Substitutions in an antibody Fv modelled against toxin CcdB

Target, toxin CcdB from Enterovirga rhinocerotis: MRQFSVCRLKGRSGTLSGRLVVVLQHDLLSDLRTRIVAPLLSLTEADAIGRIAPEVAFGGRRYRLCLYELMTIDISSLSEPSGTVDVHDAVMRGIDQIFAGV

Starting Fv: VH: QVQLQQPGAEVVKPGASVRLSCKASGYTFTKYYMNWVKQRPGQGLEWIGNIDPSDGDTNHNEKFKSKATLTADTSSSTAYMQLSSLTSDDSAVYYCARSNWYELAFQYWGQGTTLTVSS VL: DVQMTQSPASLSVSVGETVTITCRASENIDDDLAWYQQKQGKSPQLLVYAASILHAGVPSRFSGSGSGTQYSLKINSLQSEDFGSYYCQHYSYDGSTFGSGTKLEIK

Here is the predicted structure of the unmutated complex.
Amino acid sequence: MRQFSVCRLKGRSGTLSGRLVVVLQHDLLSDLRTRIVAPLLSLTEADAIGRIAPEVAFGGRRYRLCLYELMTIDISSLSEPSGTVDVHDAVMRGIDQIFAGV
Amino acid sequence: QVQLQQPGAEVVKPGASVRLSCKASGYTFTKYYMNWVKQRPGQGLEWIGNIDPSDGDTNHNEKFKSKATLTADTSSSTAYMQLSSLTSDDSAVYYCARSNWYELAFQYWGQGTTLTVSS
Amino acid sequence: DVQMTQSPASLSVSVGETVTITCRASENIDDDLAWYQQKQGKSPQLLVYAASILHAGVPSRFSGSGSGTQYSLKINSLQSEDFGSYYCQHYSYDGSTFGSGTKLEIK
């Protein structure tokens, strides 16, 4: 499961079950049984939060990648990936804002 | 080339059980949910439930939870729905339909099986 | 559970007219809405998904719109092959609800 893969959360993941997520964890950590992910929410759900929810295109729709909702998910609770998104710089900027206040 | 093949008709007696089949081809069976939909004559569409063939996980419309059992056989790429304790209310057309994994709308439908419950 | 209220239940219209069918969800469904056409004796066919995205091969006279709880399907310049039943659907990984349907009949 590669960094920036798009997956779906399987049915035991709480309030975000069935949501699309992006794997944020670097591939060097692939031996871990868990992945750090952030959800993709529709633009109508998550509309206003600048760098911590950057806009991402996937599958003909536009989403907000909600970096303020990071989750650690067991890999067995992620679907097979279906492509990747090119979000490295947007993710780093959002993470900097969340953790460092810049 | 995605195809969902269903038998055209089944006739069964009240009180019996029946297992309806949906044979998938033209795609990787384990990557997509399979859904089941009921339609009585002259009536609308009613979602019964779905199955994730990769792990056998199912979700049901609460109305059908005791009526319908959903299974999948990955070796034959076939989804099954067993309907139990059949009554005349179970007489309907039953469709299988595949969701796209990322948009979940029902893009591909079987032709439907007409189930007749008659004494 | 999400409830879908579809209207009207039926329409009697002529070829060339413009038709609008509406669906209201009982709660925000975030554009997870599809429209299906079903001709007599046939399986439903997907017209629109994600509220506004036309499925491949669907004529451009069909369009979907709306957001939140209010959604519409519009058919411009109705053709003879467009008569049949139409259903909206809220979809999710663990559930789905269809509207009650709209029968579109020739006047």

The site comprised strand residues R8, L9, G18, L20, F58, R61 and Y63, with loop residues K10–R12, S17, S42, T44, E45, G59, G60, S79, E80 and S82. Target residues carry no prefix, while H: and L: mark the heavy and light chains, each numbered sequentially. Initially, CDR-H3 lay against R8, L20 and F58, CDR-H2 paired with K10, and H:E103 and L:D32 formed salt bridges with R61.

Nothing was measured in the laboratory; all structures and outcomes were computed. Each step was compared with the baseline, the best design up to that point.

Step 1. Where H:Y102F was made in CDR-H3, predicted affinity climbed. The tyrosine had packed against L20, F58 and G59. Phenylalanine kept these contacts, reached Y63 and S82, and added a backbone hydrogen bond to R8. This largely nonpolar patch may have accommodated the residue better without a hydroxyl to bury. The variant became the baseline.

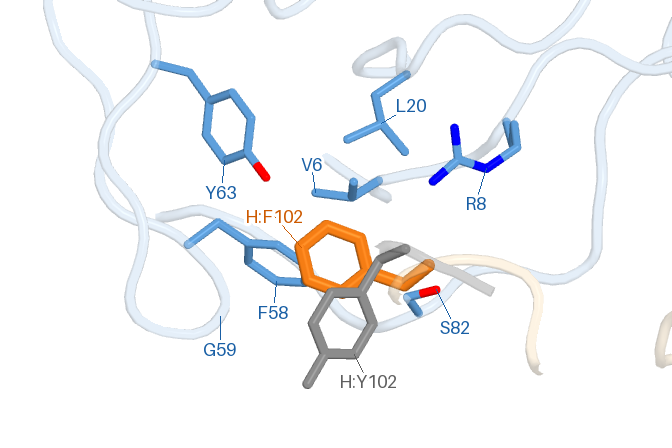
H:Y102F with target V6, R8, L20, F58, G59, Y63 and S82, showing the old side chain in gray, the new in orange and the target in blue. These views use one predicted model apiece and draw its polar contacts as dashes; the description keeps to bonds found in a majority of the models.

Step 2. As for H:L104P in CDR-H3, it was predicted to hurt binding severely. Leucine had rested against R8, whereas the proline variant could not be placed reliably on the target. Proline restricts the backbone and has less reach, either of which might have disrupted that packing. Leucine was retained.

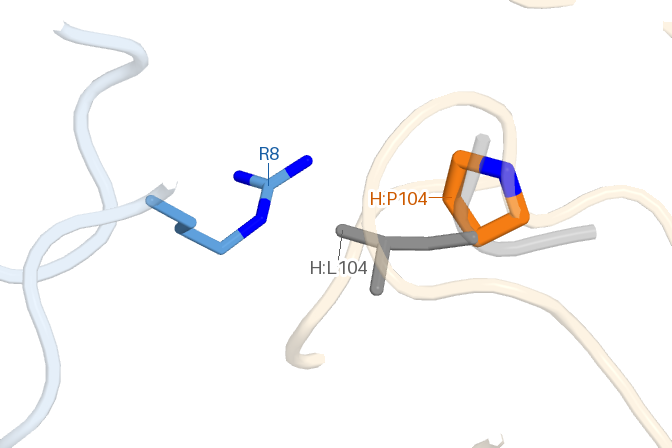
H:L104P beside target R8.

Step 3. The predicted effect of L:D30R in CDR-L1 was strongly negative. Aspartate had hydrogen bonded to T44 and, through the backbone, to R61, while sitting near the like-charged E45. Arginine might have paired with E45, but no dependable complex emerged. Losing a short hydrogen-bond acceptor perhaps outweighed any relief of repulsion, and the baseline stood.

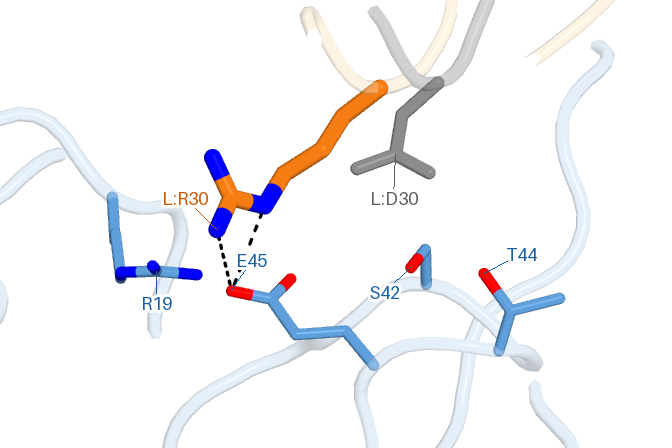
L:D30R with target R19, S42, T44 and E45.

Step 4. According to the model, L:D31E in CDR-L1 likely diminished binding. Both acids only grazed R61, so the contacts did not explain the cost of an extra methylene. The substitution was discarded.

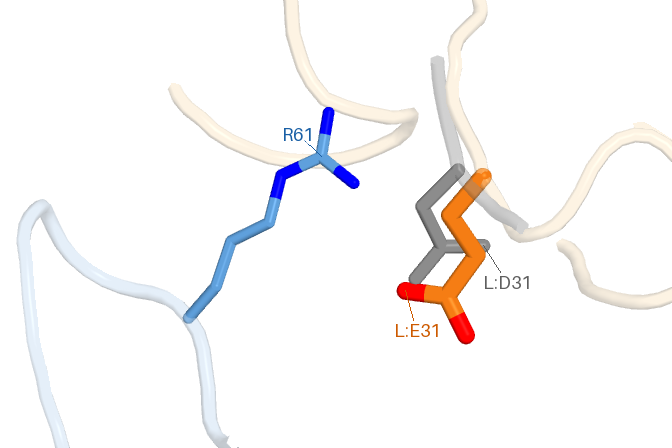
L:D31E beside target R61.

Step 5. Predicted binding under L:N28Q in CDR-L1 was essentially preserved. Asparagine had brushed T44, and the longer glutamine made no persistent contact, suggesting that this peripheral interaction contributed little. The baseline was unchanged.

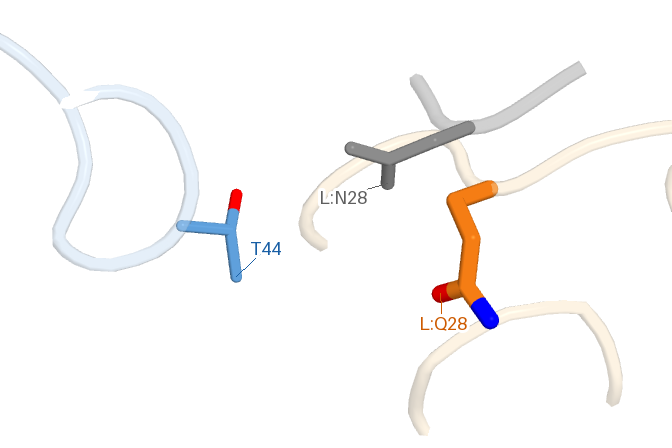
L:N28Q beside target T44.

Step 6. When L:D31P was evaluated, the resulting Fv was predicted to bind far more loosely than the baseline. Aspartate had made only marginal contact with R61, yet proline left the binding geometry uncertain. Its ring may have distorted CDR-L1 between L:D30 and L:D32, both of which bonded to R61. It was not adopted.

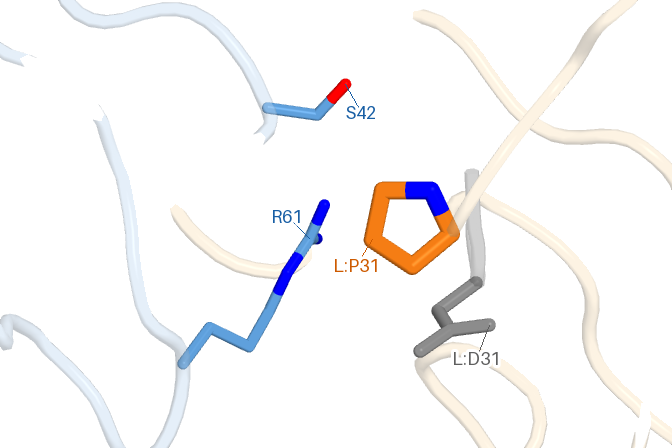
L:D31P with target S42 and R61.

Step 7. Where L:D31G was made, predicted affinity slipped. Glycine, like aspartate, scarcely met R61. A longer, a cyclic and an absent side chain had now all fared worse, so aspartate possibly helped to shape the loop, although the contacts could not establish this. L:D31 stayed.

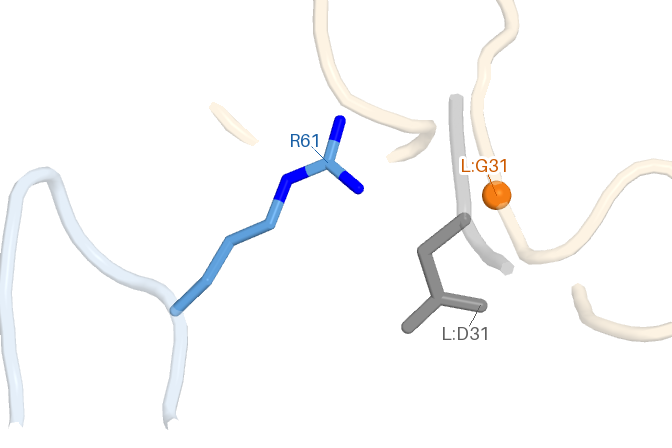
L:D31G beside target R61.

Step 8. As for L:D30Q, it was expected to hurt binding. Glutamine removed the like-charge pairing with E45, packed against S42 and E45, and kept the backbone bond to R61, while L:Y93 gained contact with K10. However, the hydrogen bond to T44 disappeared. Together with step 3, this suggested that the short, hydrogen-bonding aspartate was worth its proximity to E45, and it was kept.

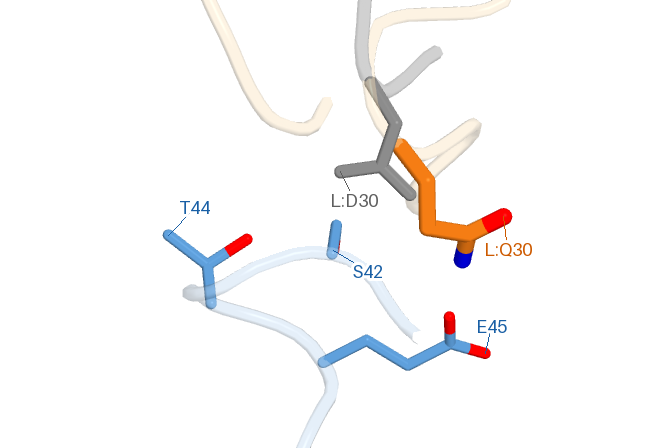
L:D30Q with target S42, T44 and E45.

Step 9. The predicted effect of H:F102V was roughly neutral. Valine retained only F58, giving up L20, G59, Y63, S82 and the backbone bond to R8. Elsewhere, H:W101 gained V6 and L20, and H:Y33 reached R8. H:K31 lost contact with E80, and both L:A50 packing and the L:Y91 hydrogen bond to R61 were lost. Neighbouring aromatics may have compensated for the smaller residue. A ring thus seemed dispensable here, consistent with step 1 reflecting removal of the hydroxyl. Phenylalanine remained in the baseline.

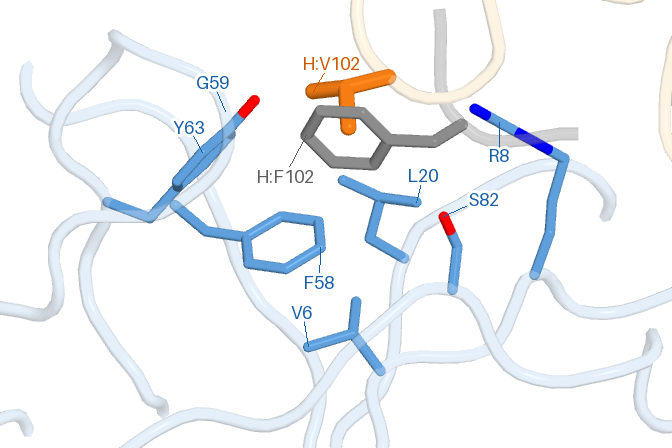
H:F102V with target V6, R8, L20, F58, G59, Y63 and S82.

Step 10. According to the model, H:L104I likely diminished binding sharply. In place of leucine packed against R8, the isomer yielded no trustworthy arrangement of the complex. Since isoleucine is similarly hydrophobic but branches next to the backbone, this result and step 2 pointed to a requirement for shape or loop conformation. Leucine was again retained.

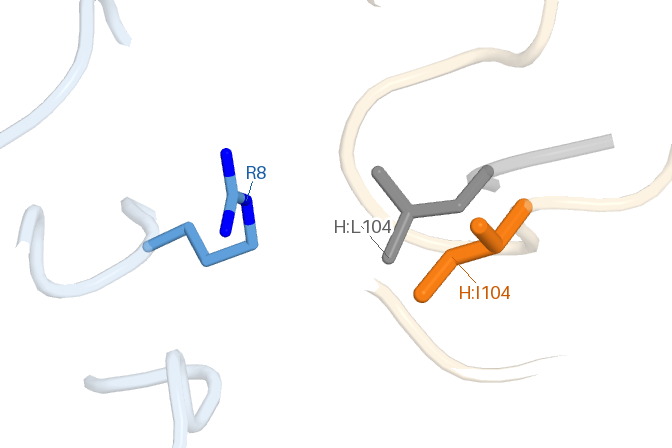
H:L104I beside target R8.

Step 11. Predicted binding under H:S54A in CDR-H2 was greatly impaired. The serine had hydrogen bonded to K10, and the alanine variant had no well-defined position on the target. Because only a hydroxyl was removed, that group probably mattered as a partner for the lysine or as a support for the loop. Serine stayed.

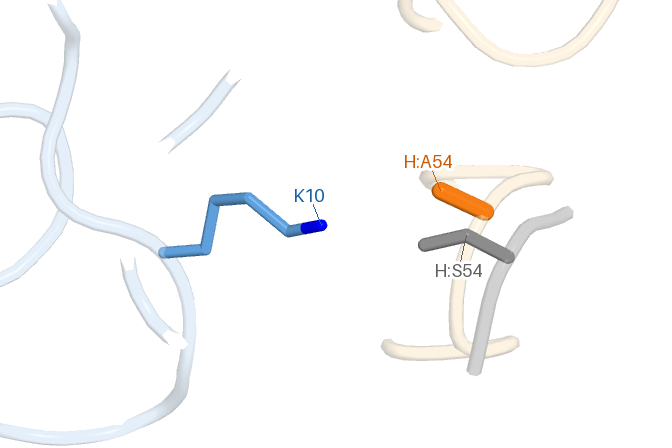
H:S54A beside target K10.

Step 12. When H:D52Y in CDR-H2 was evaluated, the Fv was predicted to be a much looser binder than the baseline. The aspartate, salt-bridged to K10 in the starting design, only skimmed it in the baseline. With tyrosine, the model found no convincing complex. A bulky neutral ring may have crowded the area or removed useful negative charge near K10. The substitution was rejected.

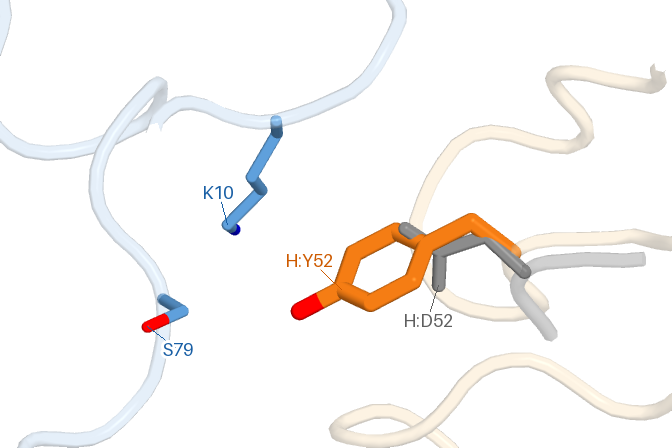
H:D52Y with target K10 and S79.

Step 13. Where L:N28R was made, predicted affinity was about the same. Arginine, like asparagine, made only glancing contact with T44. As in step 5, the position appeared tolerant of longer polar side chains, here even a charged one. The baseline was unchanged.

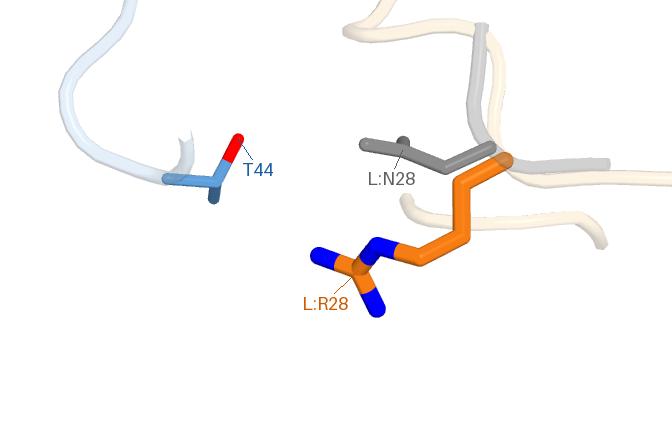
L:N28R beside target T44.

Step 14. As for H:W101Y in CDR-H3, it was predicted to help binding substantially. Tryptophan had packed against R8 and S79; tyrosine kept S79 and formed a backbone hydrogen bond to R8. In the light chain, L:N28 gained a hydrogen bond to T44 and L:Y93 reached R8, while L:A50 and L:I53 left R61 and G60, respectively. These distant shifts suggested that the smaller ring let the whole Fv seat differently. The variant became the baseline.

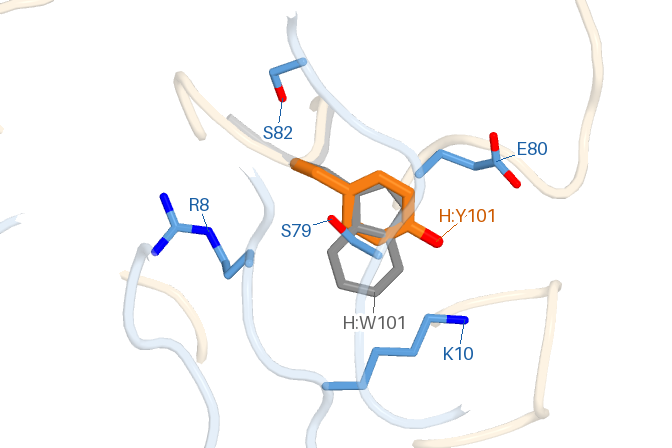
H:W101Y with target R8, K10, S79, E80 and S82.

Step 15. The predicted effect of H:F106P in CDR-H3 was positive. Neither residue contacted the target consistently, and the L:N28 hydrogen bond to T44 was lost, so the contacts did not account for the gain. Proline may have acted indirectly, by stiffening the base of the loop or adjusting the packing between heavy and light chains. It was carried forward.

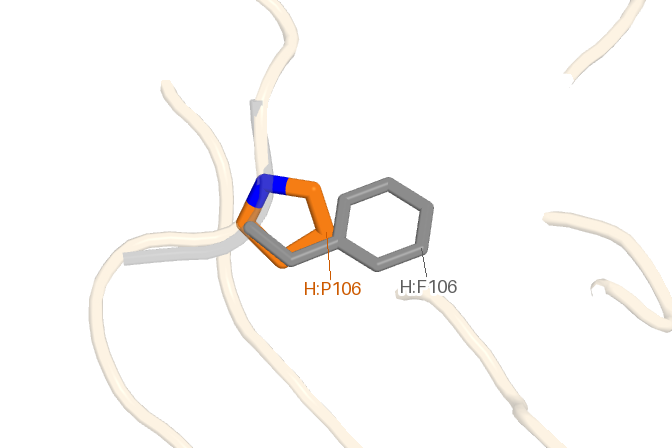
H:F106P, with no target residue close enough to be drawn.

Step 16. According to the model, the reversion H:Y101W likely diminished binding. Tyrosine had packed against S79 and E80, with a backbone bond to R8. Tryptophan kept all of these, added packing on V6, C7, R8, P81 and S82, and hydrogen bonded to the E80 backbone. More extensive contact therefore did not mean better predicted binding, and the R8 bond alone could not explain the advantage of tyrosine. The smaller ring presumably fitted better, and it was retained.

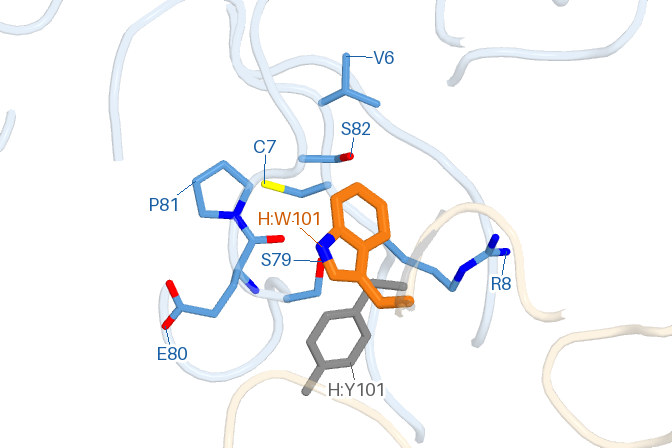
H:Y101W with target V6, C7, R8, S79, E80, P81 and S82.

The best design overall arose at step 15 and combined H:W101Y, H:Y102F and H:F106P. It had a confidently modelled interface and was predicted to bind far better than the starting Fv.

Final Fv: VH: QVQLQQPGAEVVKPGASVRLSCKASGYTFTKYYMNWVKQRPGQGLEWIGNIDPSDGDTNHNEKFKSKATLTADTSSSTAYMQLSSLTSDDSAVYYCARSNYFELAPQYWGQGTTLTVSS VL: DVQMTQSPASLSVSVGETVTITCRASENIDDDLAWYQQKQGKSPQLLVYAASILHAGVPSRFSGSGSGTQYSLKINSLQSEDFGSYYCQHYSYDGSTFGSGTKLEIK

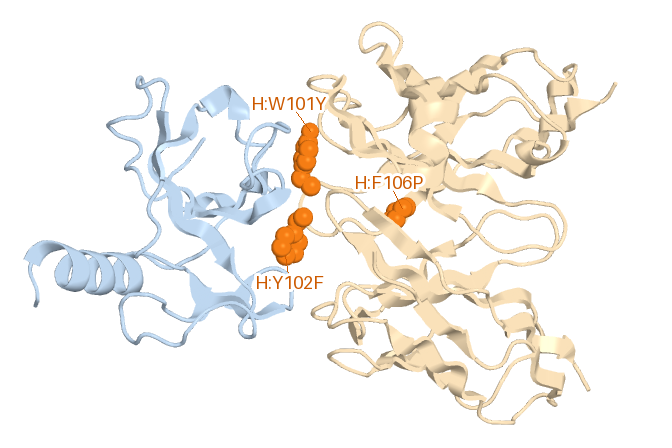
The final complex, with the target in pale blue, the Fv in pale orange and the side chains that differ from the start as orange spheres.

Overall, the predictions favored a CDR-H3 fitted closely around R8. They preferred tyrosine to tryptophan at H:101, a nonpolar residue at H:102 facing F58 (phenylalanine, or valine about equally), leucine at H:104, and proline away from the interface at H:106. Small polar residues suited the flanks, with H:D52 and H:S54 near K10, L:D30 bonding to S42 and T44, and L:D31 beside it. R61 was held by salt bridges from H:E103 and L:D32 and a hydrogen bond from L:Y91, while H:T58 and H:N59 bonded to R12, although none of these was varied. L:28 tolerated both polar replacements. The predictions disfavored proline or isoleucine at H:104, a bulky ring at H:52, loss of the H:54 hydroxyl, and every tested replacement of L:D30 or L:D31, including those that removed the like charge near E45.